Student: The surface this nanobody covers is a patch of helix, strand and loop on the alanine racemase N-terminal domain-containing protein of Limosilactobacillus reuteri.

Target: MDKKHGELPADINWYMIGHLQRNKVKYIANYVTMIQSVDSLKLMNTIEKEGKKHDRIIPILIEVNVGEEESKFGVKPTLQDCMELAEASLQLPHVKLRGLMTSAPYYDDPEKTRPIFRRLRELRDKMNKQNDQLKLDVLSMGMTHDYEIAVEEGSTCVRVGTAIFCPRDYSNRQY

Starting nanobody: DVQLQASGGGSVQAGGSLRLSCVASQNLESINFLGWYRQVPGSQRERVALIFVGLIRYAGSVEGRFTISRDNAKNSIYLQMNNLKPEDSAVYYCRAFKGPEYWGQGTQVTVSS

The predicted pose of the binder on its target:
């Protein structure tokens, strides 16, 4: 049984991790804590527009297809493709790029995910070195099967079962 | 730039208890990942326990016997080890990740039958 607080505050954190169609942004823009699935400039511009309507700076992550699976969402795992999107974010006052997200494939041996998580961390570090205005501090990687590997490789946000474990300061909400 | 100093190892009879300590040179509150690992000669280091943003996990072989904790006021991480067994004998290392990763120097635990 989940623990319940009868007076729980309205500041429940909502992370959008799954693929987000542009026409659905308006339904979450006024309450979403962070959108982790941004993989196009068009989506980012839609988030900017909705953030402006709600007078919010919406935190985002770029989703990167580190495994390079053809059927997966995310930008290519190259510095050039990630930097193009990241630098565009710096021109958008209602969007705040906080870092990167990836989902590793399922492996029977979760150790096989280690190179994928390492590559994402290294990509984040290269981006920060190339443009020190970015200051990317989030790596959202690791799920129920592989999160122990992900945290060892520097994950800052994991999904275990139905729960999401991220530092409390990822939320910019004031009470 | 984080330095970790491990201590508290020693020799103990099977069934006994030890408490390992690891003192950090910086405030631990901003560190998301803290862990204890152990290594027997000729083997790889194995994860014993971790703390990640409120998530605490143990290796199956120590669950129910070991407790990881931290005290931010003392900049310390602890491993309380109860009901020790000879197979728990190893060098124990603390670990922190704050961008770069940091390791303590290790502390020997020896459990005799």
């Amino acid at each position: 049984m989940d623990k319940k607080h009868g007076e729980l505050p309205a500041d429940i954190n909502w992370y959008m991790i799954g693929h987000l169609q542009r026409n659905k942004v308006k339904y979450i823009a006024n309450y979403v804590t962070m959108i982790q699935s941004v993989d196009s400039l068009k989506l980012m511009n839609t988030i900017e527009k909705e953030g402006k309507k709600h007078d919010r700076i919406i935190p985002i992550l770029i989703e990167v297809n580190v495994g390079e699976e053809e059927s997966k969402f995310g930008v290519k795992p190259t510095l050039q493709d990630c930097m193009e999107l990241a630098e565009a974010s710096l021109q958008l006052p209602h969007v705040k790029l906080r870092g990167l997200m990836t989902s590793a494939p399922y492996y029977d041996d979760p150790e096989k995910t280690r190179p994928i998580f390492r590559r994402l961390r290294e990509l984040r570090d290269k981006m920060n070195k190339q443009n020190d205005q970015l200051k990317l501090d989030v790596l959202s990687m690791g799920m129920t099967h592989d999160y122990e590997i992900a945290v060892e490789e520097g994950s800052t946000c994991v999904r275990v079962g139905t729960a999401i474990f991220c530092p409390r300061d990822y939320s910019n909400r004031q009470y | 730039d984080v330095q970790l100093q491990a201590s508290g190892g020693g020799s103990v009879q099977a069934g006994g208890s030890l408490r390992l300590s690891c003192v950090a040179s910086q405030n631990l509150e901003s560190i998301n990942f803290l862990g204890w690992y152990r290594q027997v000669p000729g083997s790889q280091r194995e994860r014993v326990a971790l703390i990640f943003v409120g998530l605490i996990r143990y290796a199956g072989s120590v669950e129910g016997r070991f407790t990881i904790s931290r005290d931010n006021a003392k900049n310390s991480i602890y491993l309380q080890m109860n009901n020790l067994k000879p197979e728990d004998s190893a060098v124990y290392y603390c670990r922190a990740f704050k961008g770069p990763e940091y390791w303590g120097q290790g502390t020997q635990v020896t459990v005799s039958s």

What meets what?

Tutor: The binder's CDR2 lies against the target's hydrophobic Tyr147, Val151, Val158 and Phe165, while framework Tyr37 and Arg47 face its acidic helix around Glu148 and Glu152. Numbering is sequential, with no antibody scheme. All structures and shifts in binding here are predictions, not measurements.

Student: Changes are to the binder, and the template is the best design so far. Does a candidate with phenylalanine 33 to methionine, leucine 50 to tyrosine, valine 53 to phenylalanine and arginine 57 to lysine earn a place?

Tutor: No, predicted binding falls sharply. In the template these positions touch the target's Val151, Glu148, Cys166 and Pro167, and Tyr147. The candidate has no reliable placement, so no single change can be blamed.

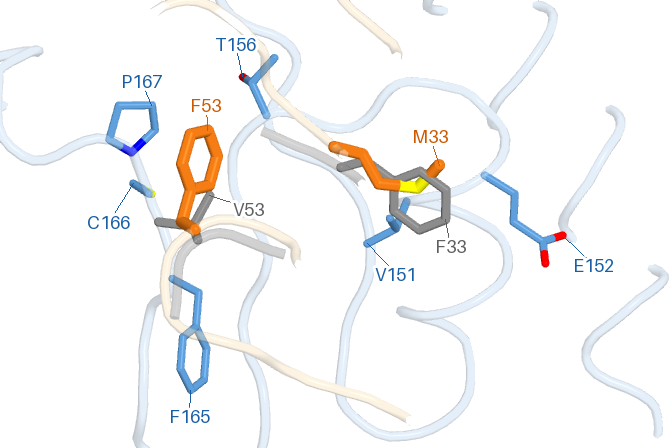
Valine 53 to phenylalanine and phenylalanine 33 to methionine near Val151, Phe165 and Pro167, with old side chains gray, new ones orange and target residues blue. These views use one predicted model apiece and draw its polar contacts as dashes; a bond that most other predictions lack is treated as absent in the text.

Student: Does arginine 57 to serine tend to help or hurt?

Tutor: It is predicted to help, and becomes the template. Arg57 hydrogen-bonds to the target's Tyr147; Ser57 still touches that ring but bonds to Glu148. A short hydroxyl side chain may suit this carboxylate, even though the binder's Arg47 and Arg95 each lose a salt bridge.

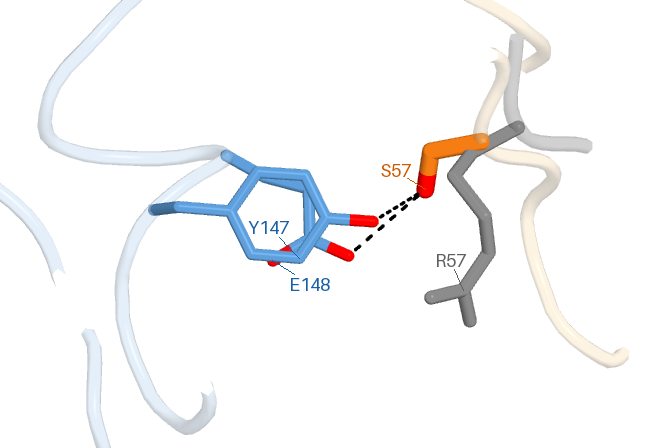
Arginine 57 to serine beside Tyr147 and Glu148.

Student: How does glutamate 29 to leucine compare?

Tutor: It probably matches the template, which stays. Neither side chain at this CDR1 position keeps hold of the target.

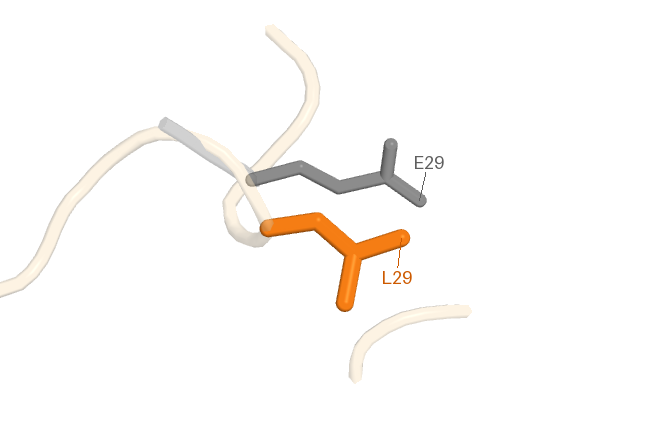
Glutamate 29 to leucine, with no target residue nearby.

Student: Characterise leucine 28 to isoleucine, leucine 34 to isoleucine, valine 53 to isoleucine and serine 57 to threonine together.

Tutor: Greatly impaired binding is predicted. Positions 28 and 34 stay off the target, and Ile53 keeps valine's contacts with Phe165, Cys166 and Pro167. Thr57 trades the Glu148 hydrogen bond for one to Tyr147, which may contribute, though it isn't tested alone.

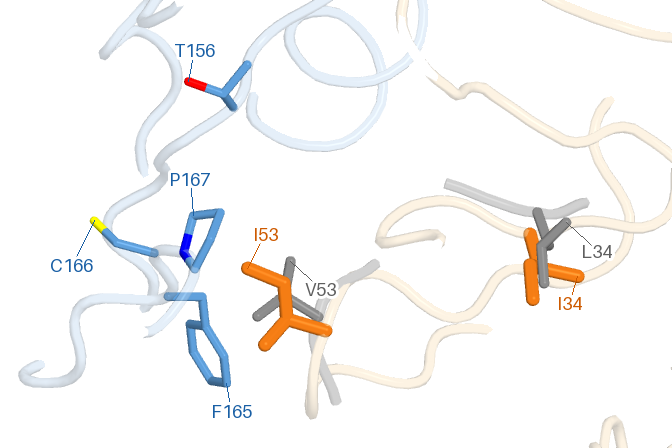
Valine 53 to isoleucine and leucine 34 to isoleucine, with Thr156, Phe165, Cys166 and Pro167.

Student: Is isoleucine 31 to phenylalanine worth keeping?

Tutor: No, computed binding is flat. Like the isoleucine, the ring finds no lasting partner on the target.

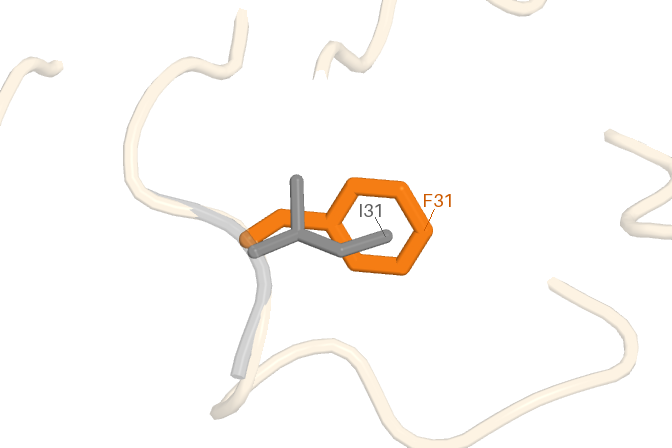
Isoleucine 31 to phenylalanine, with no target residue in range.

Student: Which way do asparagine 32 to isoleucine, phenylalanine 33 to glutamate, phenylalanine 52 to tyrosine and leucine 55 to isoleucine push binding?

Tutor: They are expected to spoil it badly, and no dependable pose emerges. In the template, Asn32 touches the target's Pro167, Phe33 meets Val151 and Glu152, and Phe52 and Leu55 cover the hydrophobic patch. A new acid near Glu152 or a hydroxyl in that patch could be costly, but the effects can't be separated.

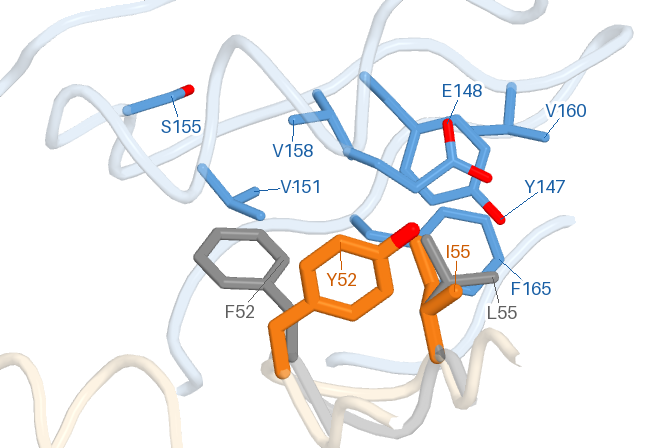
Phenylalanine 52 to tyrosine and leucine 55 to isoleucine, laid onto the template's pose near Tyr147, Val151, Val158 and Phe165.

Student: Evaluate phenylalanine 52 to leucine.

Tutor: It probably falls far below the template. Phe52 spans the target's Val151 and Ser155 through Val158, whereas the leucine version has no trustworthy position on the target. The broad ring seems to be an anchor.

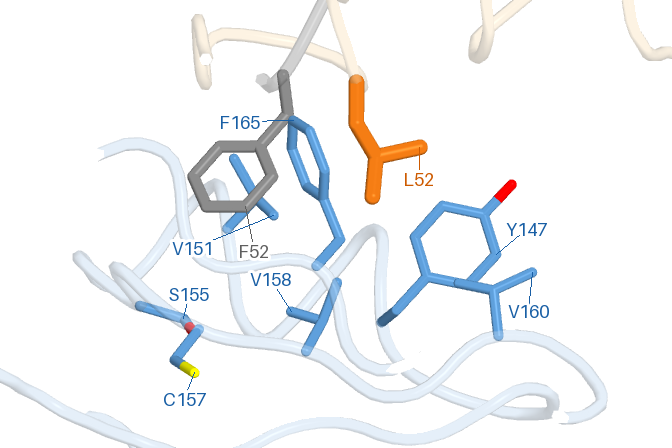
Phenylalanine 52 to leucine among Val151, Ser155, Cys157 and Val158.

Student: What comes of isoleucine 31 to phenylalanine, leucine 34 to methionine, valine 53 to alanine and glycine 54 to glutamate?

Tutor: Improved predicted binding, so all four enter the template. Ala53 keeps only Pro167 of valine's partners, and Glu54 rests against the target's Phe165, where glycine had no steady contact. Positions 31 and 34 remain off the interface, while the binder's Leu50 shifts from Glu148 to Val151. The CDR2 turn may fit better, but no one change can take the credit.

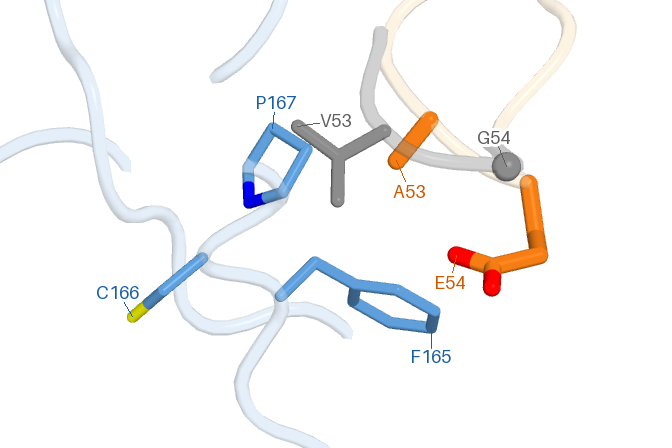
Valine 53 to alanine and glycine 54 to glutamate beside Phe165, Cys166 and Pro167.

Student: On this template, does phenylalanine 52 to leucine qualify?

Tutor: It doesn't; modelled binding goes down. Phe52 reaches the target's Val151, Thr156, Val158, Phe165 and Pro167, and Leu52 retains only Pro167. Leucine is hydrophobic too, so size and shape appear to matter.

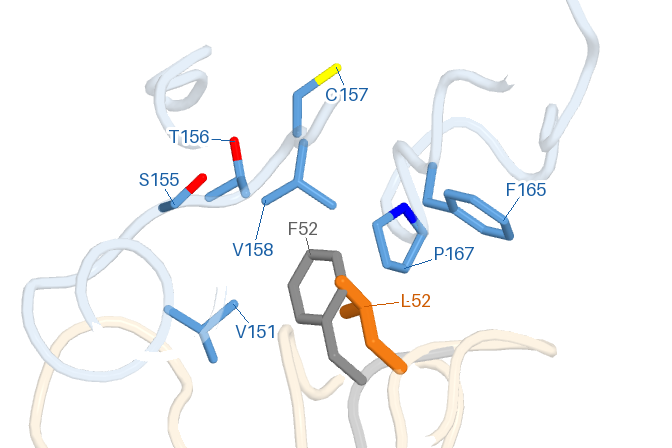
Phenylalanine 52 to leucine with Val151, Thr156, Val158, Phe165 and Pro167.

Student: Does leucine 55 to tyrosine improve or spoil things?

Tutor: It spoils predicted binding severely. Leu55 nestles among the target's Tyr147, Val160 and Phe165; with tyrosine, no convincing complex forms. The space may be too tight for a larger, hydroxyl-tipped ring.

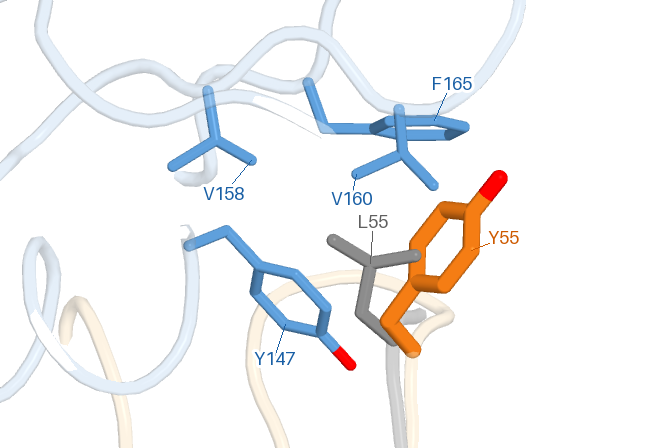
Leucine 55 to tyrosine near Tyr147, Val158, Val160 and Phe165.

Student: Weigh serine 30 to leucine, leucine 50 to phenylalanine, isoleucine 56 to glutamine and serine 57 to threonine against the template.

Tutor: The candidate probably underperforms by a wide margin. Phe50 adds the target's Tyr147 and Glu148 to leucine's Val151 contact, but the binder's Leu55 loses Val160. Position 30 stays clear, Gln56 gives up a faint touch on Tyr147, and Thr57 again bonds to Tyr147 instead of Glu148. Crowding or that switch could be responsible.

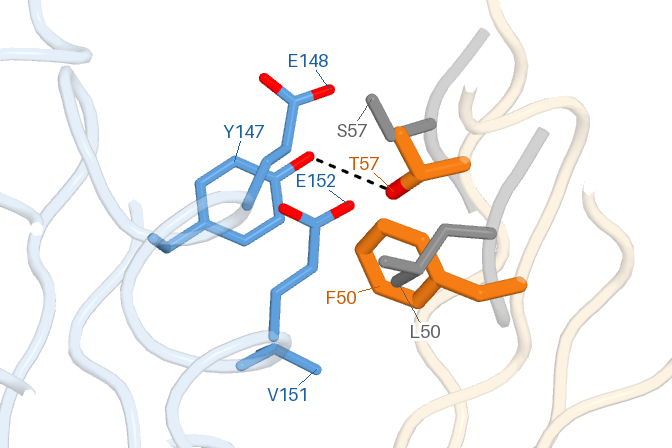
Leucine 50 to phenylalanine and serine 57 to threonine facing Tyr147, Glu148, Val151 and Glu152.

Student: What is the outcome of glutamate 29 to leucine now?

Tutor: Essentially unchanged predicted binding, so the template stands. Position 29 still has no steady partner, and a new backbone hydrogen bond between the binder's Ser30 and the target's Arg168 brings no evident benefit.

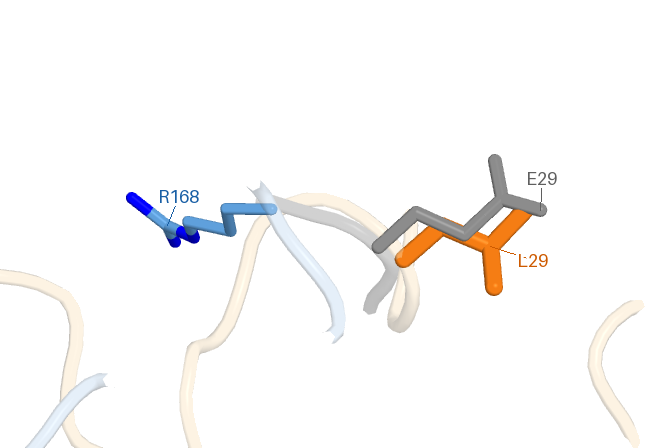
Glutamate 29 to leucine near Arg168.

Student: Does leucine 28 to isoleucine alone make the cut?

Tutor: No, expected binding is level. Neither residue engages the target, and new contacts from the binder's Phe52 to Ser155 and Ser57 to Tyr147 make little apparent difference.

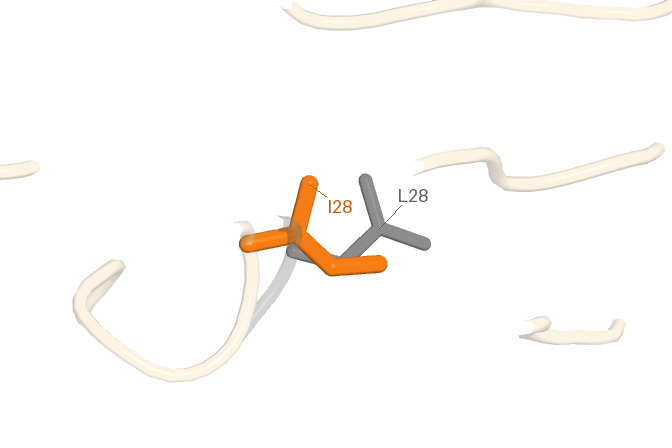
Leucine 28 to isoleucine, with no target residue close by.

Student: Is leucine 50 to valine likely to help or harm?

Tutor: It is predicted to do great harm. Leu50 leans on the target's Val151, and the valine candidate can't be placed with confidence. A shorter side chain, branched next to the backbone, may fail to reach the helix.

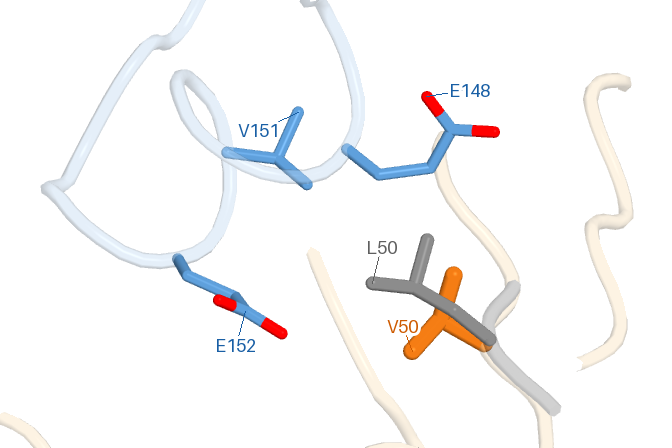
Leucine 50 to valine opposite Glu148, Val151 and Glu152.

Student: How does phenylalanine 33 to alanine measure up?

Tutor: It probably outperforms the template, and replaces it. Phe33 presses on the target's Val151 and Glu152, while Ala33 only grazes Val151. The binder's Leu50 regains Glu148, and its Phe97 moves from Gly154 to Glu152. Removing the ring may let these neighbours settle against the helix.

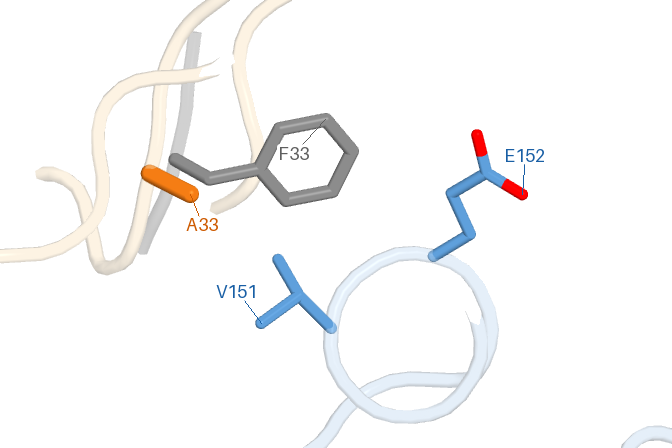
Phenylalanine 33 to alanine beside Val151 and Glu152.

Student: Characterise phenylalanine 97 to valine.

Tutor: Impaired binding, by prediction. Phe97 in CDR3 lies against the target's Glu152, and the smaller valine loses that contact. A hydrogen bond from the binder's Arg95 to the Glu152 backbone apparently doesn't compensate.

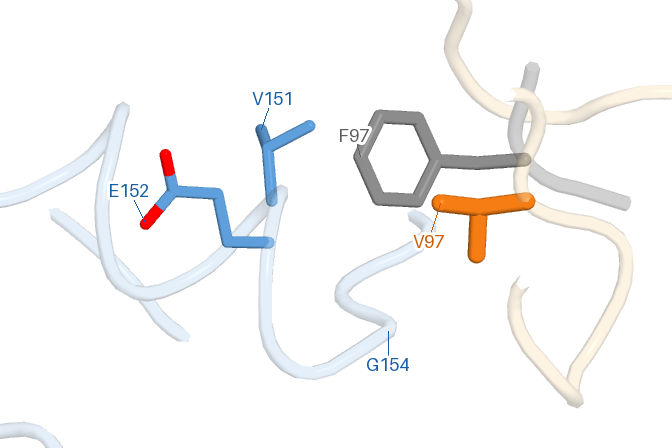
Phenylalanine 97 to valine near Val151, Glu152 and Gly154.

Student: Does serine 30 to threonine qualify?

Tutor: It doesn't; computed binding holds steady. Both residues merely brush the target's Arg168.

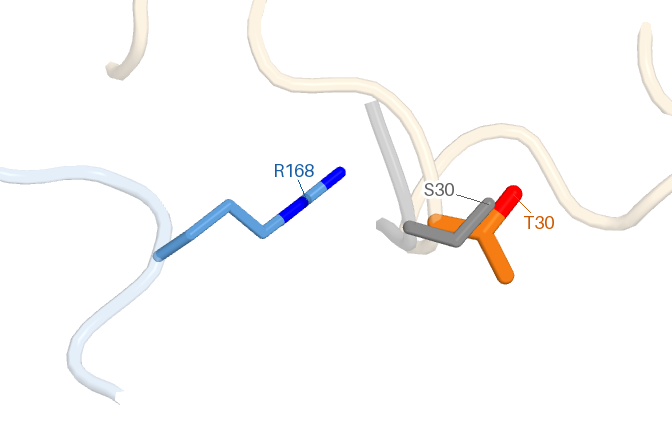
Serine 30 to threonine next to Arg168.

Student: Which design comes out best?

Tutor: The Ala33 template, which also carries Phe31, Met34, Ala53, Glu54 and Ser57. It is predicted to bind far better than the start, with a confidently modelled interface.

Final nanobody: DVQLQASGGGSVQAGGSLRLSCVASQNLESFNAMGWYRQVPGSQRERVALIFAELISYAGSVEGRFTISRDNAKNSIYLQMNNLKPEDSAVYYCRAFKGPEYWGQGTQVTVSS

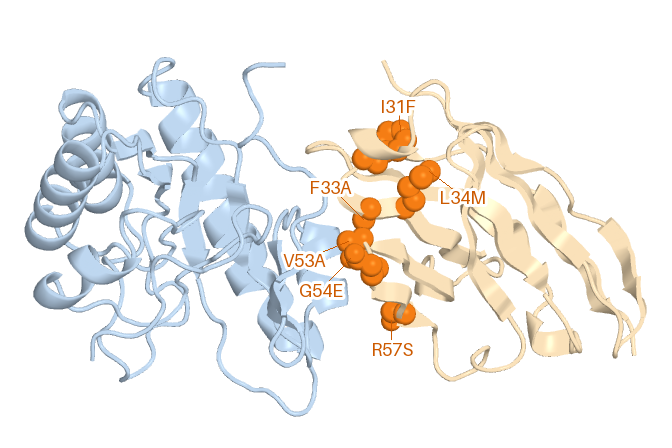
The final complex, with the target pale blue, the binder pale orange and side chains that differ from the start as orange spheres.

Student: So what does this target want?

Tutor: The predictions favor a hydrophobic centre on the binder: Phe52's broad ring across the target's Val151, Val158 and Phe165, Leu55 among Tyr147, Val160 and Phe165, and Leu50 on the helix. At the acidic edge, they favor Ser57 bonding to Glu148 and the large Phe97 against Glu152, which the unvaried Tyr37 and Arg47 also hold. Position 33 does better small, and Ala53 with Glu54 is supported only as part of a group.

They argue against shrinking positions 50, 52 or 97, or putting tyrosine at 55. Threonine at 57 is suspect, though never isolated, and the single changes tried at 28 through 31 offer no predicted gain.